The binder covers a patch of β-sheet and an adjoining loop on its target, a VOC domain-containing protein from bacteria. This surface offers a tryptophan and a phenylalanine, bordered by arginines and small polar side chains.

Target sequence: MTNINSIEVRLGVTDIFRSVDFYSETLGFRLTTLWPSASPQFAILSRDSTRLQLSKSDSDIHSDQSPMCTLWIDVVNVSESYNTIKDKTSIEWGPEVYSYGRREFAFRDPDGYLVILSETTDDPPTCDGL

Starting minibinder, 73 residues: GKTKGEQIAEAAKAIAEEKGVEPSPEMKKRFEVLENFEGEEDIEEFYTVLAKVSEEEREIVQEAYDYVEELNQ

Computed backbone of the complex, before any changes:
């Protein structure tokens, strides 16, 4: 069995610049590719060893007809991230320590994708449910 | 005549030569992908080309695409 080293995602978004600004402001991503420059249809964002791709979509990606994609992101310090992000966007749930041993909170990007920041912790759970 | 994809691949090769950039093995594979590019329904494959090549090669591929788009207007 071979190792899987990484995974990378491409999200369909309705407004490239809005999404670039959002991920830059909340998660510190840096824009590394934008094409075409005058009317962008595609972007690559980078932070650390992680890349996030965005492509322009005219479809309503909030539609109930398709499952929503969730970004589940392992970070070093959820509490510090929360203190930075809570003033920039609404928090969907958390931060809590969940029964599976992780501290997590969630927020939504401009297109409705759920973003969960998560870290392993030995702290006792503060929430009994999902 | 040549398809749009063949035009893009040819333009990318010419731009690489002009800039003195030797195509990497990954970019050579992507020339074959570009040659089969036929339009909007293949745009996700074009984005995959952009994501797979180096930053320098990406600029070349972007310039090639834009050049061919202008020619076809």
């Amino acid at each position: 069995m071979t190792n899987i080293n990484s995974i990378e995602v491409r999200l369909g978004v309705t407004d490239i610049f809005r999404s670039v600004d959002f991920y830059s402001e909340t998660l510190g991503f840096r824009l590394t590719t934008l094409w075409p420059s005058a009317s962008p249809q595609f972007a690559i964002l980078s932070r650390d060893s992680t890349r996030l791709q965005l492509s322009k979509s005219d479809s309503d990606i909030h539609s109930d007809q398709s499952p929503m994609c969730t970004l589940w992101i392992d970070v070093v310090n959820v509490s510090e991230s929360y203190n930075t992000i809570k003033d920039k966007t609404s928090i969907e749930w958390g931060p809590e320590v969940y029964s599976y041993g992780r501290r997590e909170f969630a927020f939504r990007d401009p297109d409705g994708y759920l973003v969960i920041l998560s870290e392993t912790t030995d702290d006792p759970p503060t929430c009994d449910g999902l | 005549g040549k398809t749009k994809g063949e035009q893009i691949a040819e333009a990318a090769k010419a731009i690489a030569e002009e800039k003195g950039v030797e195509p990497s093995p990954e970019m050579k594979k992507r020339f074959e992908v570009l040659e089969n590019f036929e339009g909007e329904e293949d745009i996700e494959e074009f984005y995959t080309v952009l994501a797979k090549v180096s930053e320098e090669e990406r600029e070349i591929v972007q310039e090639a695409y834009d050049y061919v788009e202008e020619l076809n207007q």

All structures and binding effects here come from computation, not measurement.

The binder's third and fourth helices lie across target W35 and F42, reaching target R10 and R51 as well. Each mutant is made from the best design so far, the incumbent, and compared with it.

## Mutant 1: Y47W+E55S

Binder Y47, in helix 3, rests against target W35, Q41, F42 and S55 and hydrogen-bonds to the Q41 backbone. Binder E55, in helix 4, grazes target T32. What happens to binding with Y47W+E55S?

It likely goes down. No reliable bound structure emerges. Tryptophan may fit the tyrosine's site poorly, though either swap could be responsible.

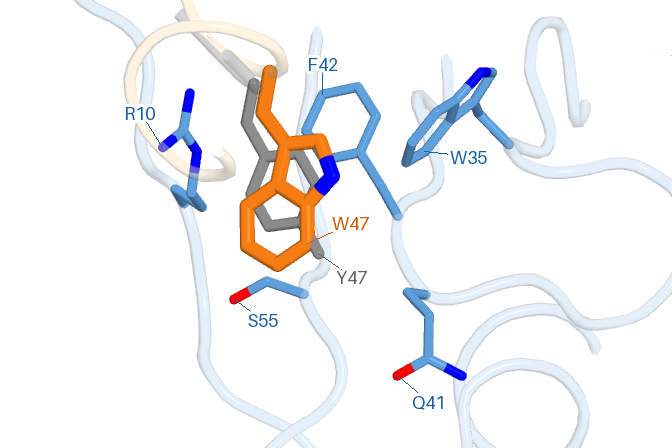
Y47W is shown with the old side chain gray, the new one orange, and target R10, W35, Q41, F42 and S55 blue. Each close-up shows one of several predicted models, with close polar atoms joined by dashes; the description keeps to bonds found in a majority of the models.

## Mutant 2: T48S+Q62N

Binder T48, in helix 3, hydrogen-bonds to target R10, while binder Q62, in helix 4, leans on target W35. Does T48S+Q62N disrupt association with the target?

Yes, association is predicted to weaken. Both swaps trim a polar side chain, but the binder's placement is uncertain, so contacts cannot explain the loss.

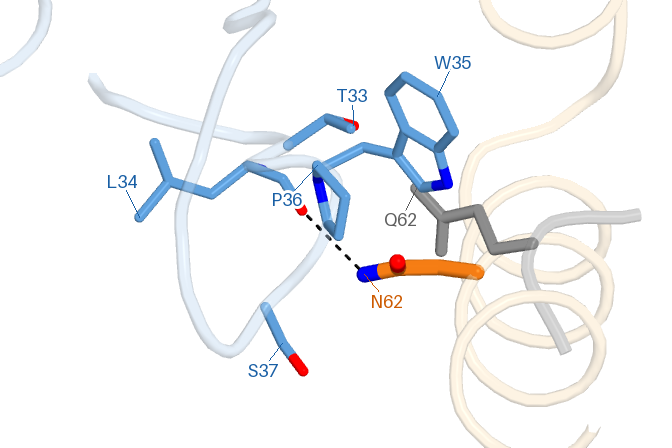
Q62N is shown beside target residues T33 through S37.

## Mutant 3: Y47F+L50D

Binder Y47 and L50, a helical turn apart, both touch target W35 and F42. Does Y47F+L50D enhance binding?

No, it greatly reduces predicted binding, leaving no dependable arrangement. Phenylalanine lacks the tyrosine's hydrogen-bonding hydroxyl, and aspartate probably pays heavily for shedding water beside aromatic rings.

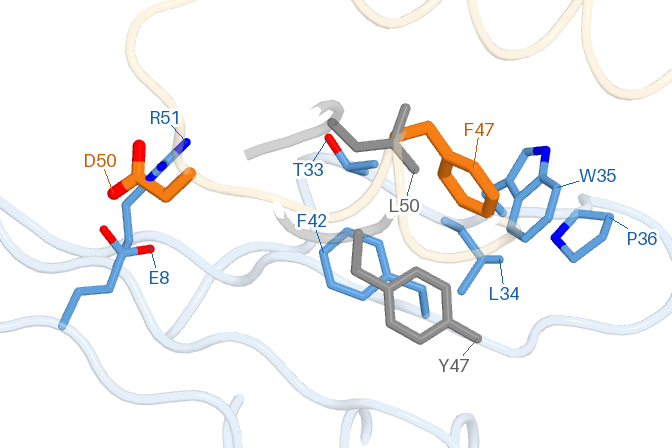
Y47F+L50D is overlaid on the incumbent's pose near target W35 and F42.

## Mutant 4: F46Y+T48Y+R58F

Binder F46 touches target W35, and binder T48 bonds to target R10. In helix 4, binder R58 hydrogen-bonds to target T33 and lies against T33 and I44, near the like-charged target R51. Is the binder improved by F46Y+T48Y+R58F?

It appears not; computed binding worsens sharply. The complex is unresolved, but any relief of charge repulsion may be outweighed by lost hydrogen bonds or added bulk.

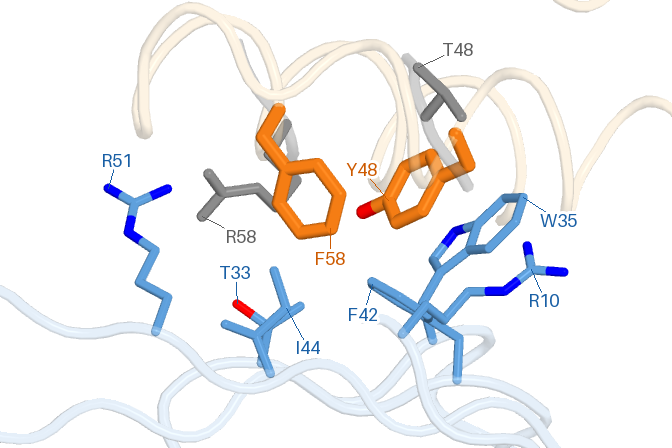
R58F and T48Y appear with target R10, T33, I44 and R51.

## Mutant 5: T48E+E55T+Y65I

Binder T48 bonds to target R10, binder E55 brushes target T32, and binder Y65, in helix 4, meets target W35. How does binding shift, if at all, with T48E+E55T+Y65I?

It shifts far downward in the prediction. Glutamate near an arginine looks attractive, yet no trustworthy structure supports that pairing. Removing the ring at binder position 65 may also cost packing.

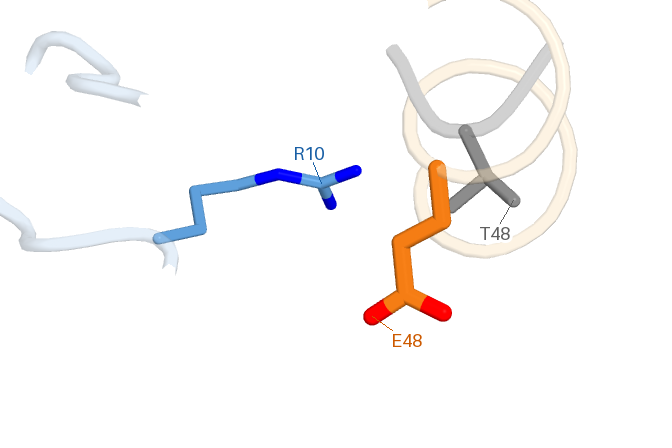
T48E is overlaid on the incumbent's pose beside target R10.

## Mutant 6: Y47L+A51E

Binder Y47 covers target W35 and F42, and binder A51, also in helix 3, hydrogen-bonds through its backbone to target R51. What happens to binding with Y47L+A51E?

It likely drops steeply, and the binder cannot be placed with confidence. Leucine may cover the aromatic patch too sparsely, and glutamate may need more room than the alanine's site offers.

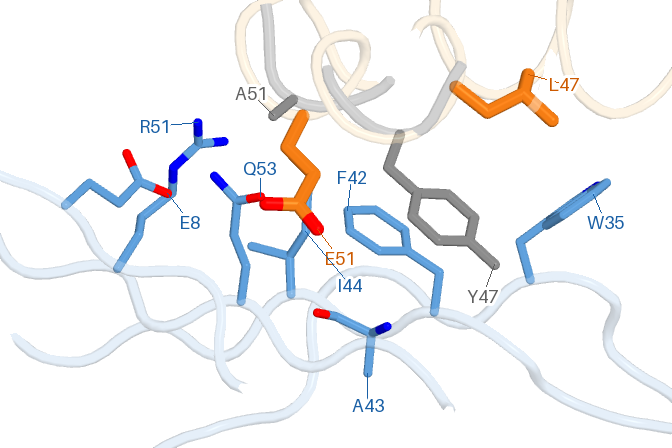
Y47L+A51E is overlaid on the incumbent's pose near target W35, F42 and R51.

## Mutant 7: I43G+V53L+Q62N

Binder I43, in a loop, and binder Q62 both touch target W35. Binder V53, in another loop, has no lasting target contact. Does I43G+V53L+Q62N disrupt association?

No, predicted association is strongly promoted, and this mutant becomes the incumbent. Binder N62 hydrogen-bonds to the backbone of target L34 and S37 and to the S37 side chain, while nestling against W35 and S37. Binder G43 and L53 make no steady target contact.

Elsewhere, binder E41 gains packing and a backbone hydrogen bond with target W35, and binder E44 gains a bond to target S55. Binder Y47 loses its bond to target Q41. The shorter amide seems to suit the target's loop, and glycine may let the binder's own loop settle differently. Since Q62N also appears in the weaker mutant 2, it cannot simply take the credit.

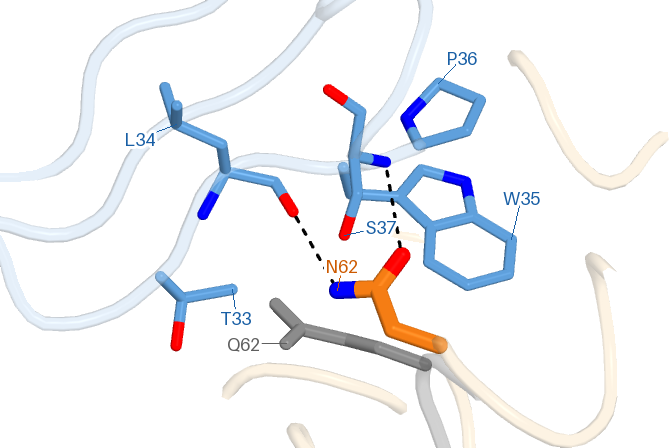
Q62N appears beside target T33 through S37, with the previous binder overlaid on the new pose.

## Mutant 8: E41V+L50F

Binder loop residue E41 touches target W35 and bonds to it through the backbone, while binder L50 sits on target W35 and F42. Does E41V+L50F enhance binding?

Yes, it enhances predicted binding, and both swaps pass into the new incumbent. Binder V41 keeps the glutamate's contacts, which evidently need no charge. Binder F50 reaches target T33 as well as W35 and F42, and binder A51 now meets target F42. Fuller nonpolar coverage plausibly explains the gain, although neither swap is tested alone.

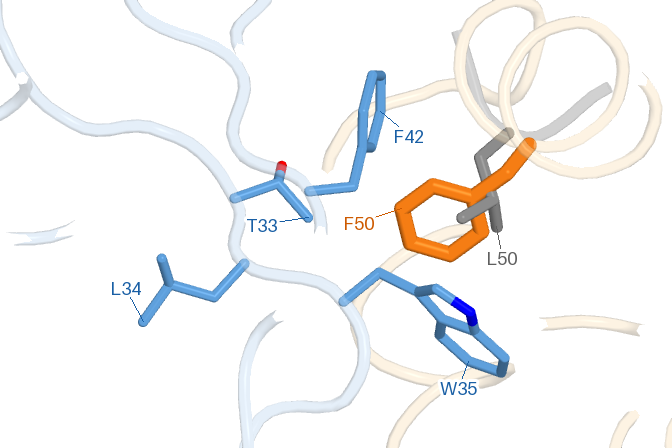
L50F is shown with target T33, L34, W35 and F42.

## Mutant 9: A51V+N62D

Binder A51 touches target F42 and bonds to target R51, while binder N62 bonds to target L34 and S37. Is the binder improved by A51V+N62D?

It appears not; modelled binding is far worse, with no credible placement. Aspartate cannot donate hydrogen bonds as the amide does, and branched valine may crowd its site or strain the helix.

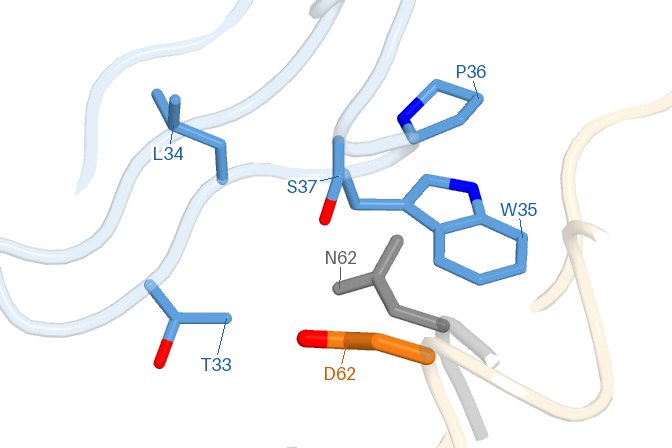
N62D is overlaid on the incumbent's pose beside target T33 through S37.

## Mutant 10: E44Q+F46Y

Binder E44, in helix 3, holds target R10 by a salt bridge and a backbone hydrogen bond, and also bonds to target S55. Binder F46 adjoins target W35. How does binding shift, if at all, with E44Q+F46Y?

It is expected to fall a long way, modest as the swaps look. The geometry is uncertain, so the lost charge and the added hydroxyl both remain suspects.

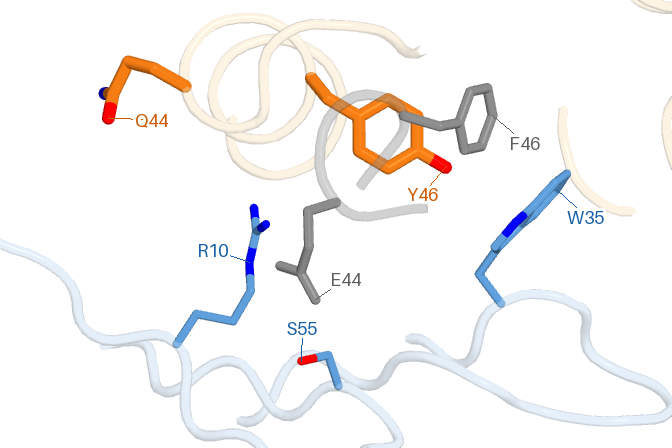
E44Q+F46Y is overlaid on the incumbent's pose with target R10, W35 and S55.

## Mutant 11: V41D+F46V+F50M

Binder V41, F46 and F50 all press against target W35. What happens to binding with V41D+F46V+F50M?

It likely goes down a great deal. Binder D41 only skims W35. Binder V46 and M50 still touch it, but M50 misses target T33. Binder E44 loses its hydrogen bonds to target R10 and S55, and binder A51 leaves target F42. New bonds from binder Y47 and D66 to target Q41 and S37, respectively, apparently cannot offset the thinner packing.

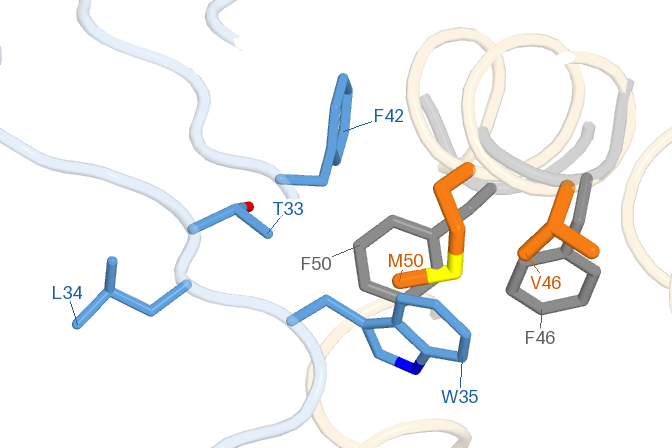
F50M and F46V appear with target T33, L34, W35 and F42.

## Mutant 12: F50L+A51Y+N62M

Binder F50 and A51 share target F42, and binder N62 bonds to target L34 and S37. Does F50L+A51Y+N62M disrupt association?

Yes, severe disruption is predicted, and no convincing complex forms. Methionine lacks the amide's hydrogen-bonding groups, and tyrosine is probably too large for the alanine's place.

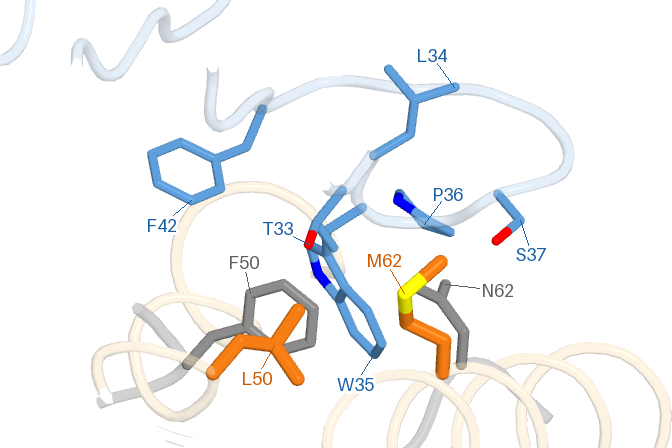
N62M and F50L are overlaid on the incumbent's pose near target W35, S37 and F42.

## Mutant 13: A51Y+R58I

Binder A51 contacts target F42 and R51, while binder R58 stretches over target T33 and I44. Does A51Y+R58I enhance binding?

No, it cuts computed binding drastically. Without a reliable structure, crowding by tyrosine and loss of the arginine's bond to target T33 are only plausible explanations.

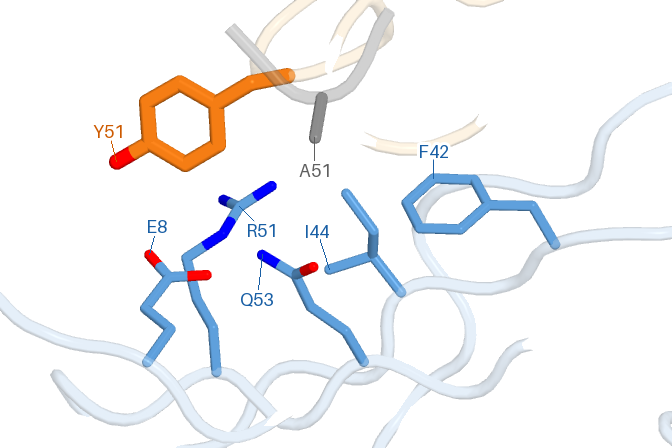
A51Y is shown among target E8, F42, I44, R51 and Q53.

## Mutant 14: F50L+A51S+N62Q

Binder F50 spans target T33, W35 and F42, binder A51 touches target F42, and binder N62 bonds to target L34 and S37. Is the binder improved by F50L+A51S+N62Q?

It appears not; predicted binding worsens. Binder L50 loses target T33, and binder S51 loses target F42. Binder Q62 keeps the bonds to the target's backbone but not to the S37 side chain. Binder V41 also stops packing against target W35. The fit seems looser, despite new bonds from binder R58 and D66 to target T32 and S37, respectively.

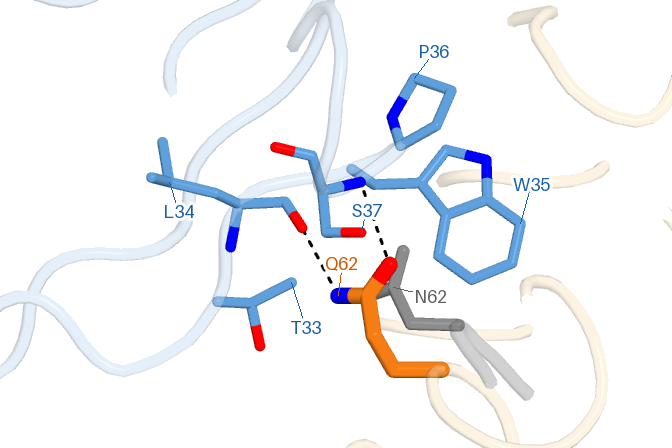
N62Q is shown beside target T33 through S37.

## Mutant 15: F46E+Y47R+F50K

The rings of binder F46, Y47 and F50 gather around target W35. How does binding shift, if at all, with F46E+Y47R+F50K?

Modelled binding shifts steeply downward, and the binder finds no well-defined position. Charged side chains favor water and are probably poor substitutes for rings on this aromatic patch.

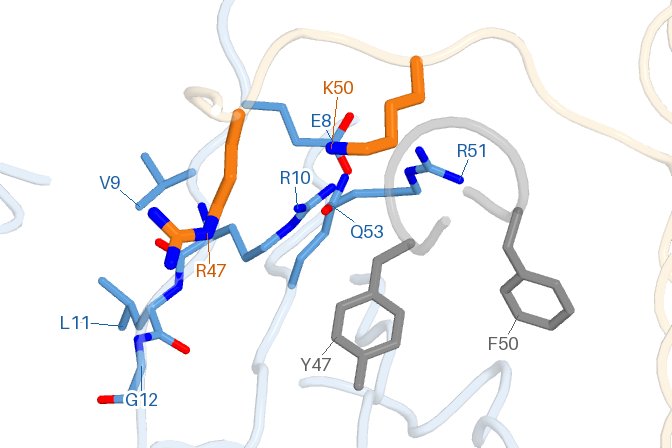
Y47R and F50K are overlaid on the incumbent's pose near target E8, R10, R51 and Q53.

## Mutant 16: Y47W+F50H+N62L

Binder Y47 and F50 lie on target W35 and F42, and binder N62 bonds to target L34 and S37. What happens to binding with Y47W+F50H+N62L?

It likely falls sharply, and the new contacts cannot be trusted. Leucine offers no side-chain hydrogen bonds, and the replacement rings may have unsuitable size or polarity.

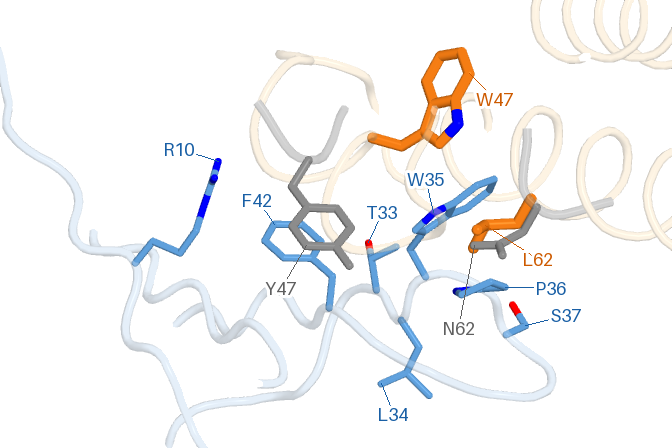
Y47W and N62L are overlaid on the incumbent's pose near target W35, S37 and F42.

## Mutant 17: E44R+Y47L

Binder E44 pairs with target R10 and bonds to target S55, while binder Y47 touches target W35, Q41, F42 and S55. Does E44R+Y47L disrupt association?

Yes, association is predicted to suffer greatly. Binder R44 hardly meets target R10, binder L47 retains only target W35 and F42, and binder V41 loses its backbone bond to W35. Charge reversal probably turns attraction into repulsion, while leucine covers less surface.

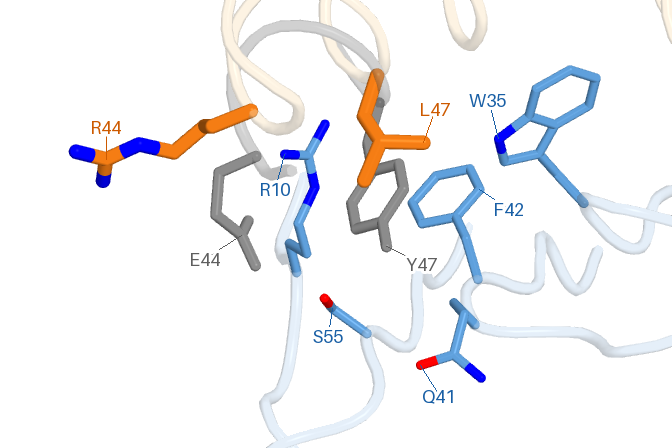
E44R+Y47L appears with target R10, W35, Q41, F42 and S55.

## Mutant 18: F46S+Y47L+N62F

Binder F46, Y47 and N62 all contact target W35, with N62 also bonding to target L34 and S37. Does F46S+Y47L+N62F enhance binding?

No, expected binding is much reduced, and the bound arrangement is unclear. A new ring at binder position 62 probably replaces neither the amide's bonds nor the rings removed from helix 3.

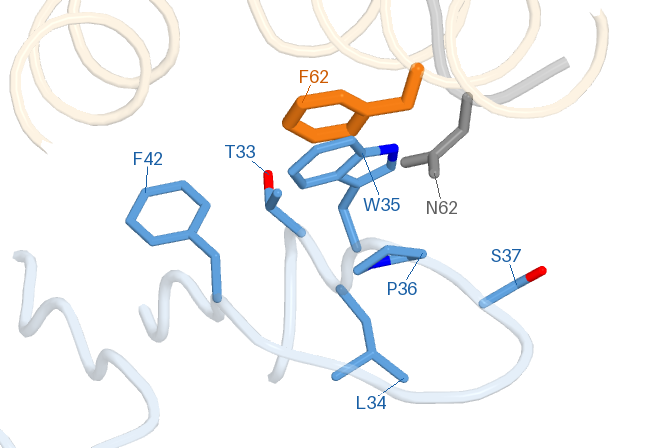
N62F is shown with target T33 through S37 and F42.

## What this target wants

The best design is mutant 8, which carries E41V+I43G+L50F+V53L+Q62N relative to the start. It is predicted to bind far better than the starting binder, with a confidently modelled interface.

Final sequence: GKTKGEQIAEAAKAIAEEKGVEPSPEMKKRFEVLENFEGEVDGEEFYTVFAKLSEEEREIVNEAYDYVEELNQ

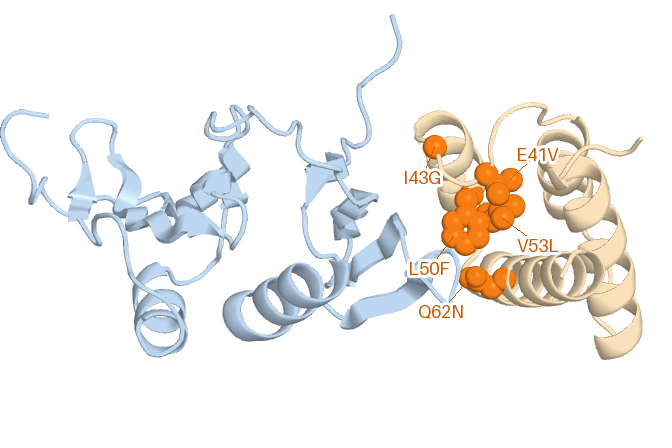
The final complex shows the target in pale blue and the binder in pale orange, with side chains that differ from the start as orange spheres.

Every mutant combines swaps, so preferences at single positions are inferences. Chiefly, the predictions favor enclosing target W35, using aromatic binder residues F46, Y47, F50 and Y65 together with nonpolar V41 and V61. Binder Y47, F50 and a small A51 also cover target F42. Binder G43 and L53 may help indirectly, through loop shape.

Around this core, the predictions favor well-matched polar partners: an acidic binder E44 and a hydroxyl-bearing T48 for target R10, a long binder R58 for target T33 and I44, and the short amide of binder N62 for target L34 and S37. Binder E55 adds a salt bridge to target R30.

They argue against charged or smaller side chains in the aromatic cluster, bulk at binder positions 48 and 51, removing or reversing the charge at 44, and trading the amide at 62 for an acidic or nonpolar group.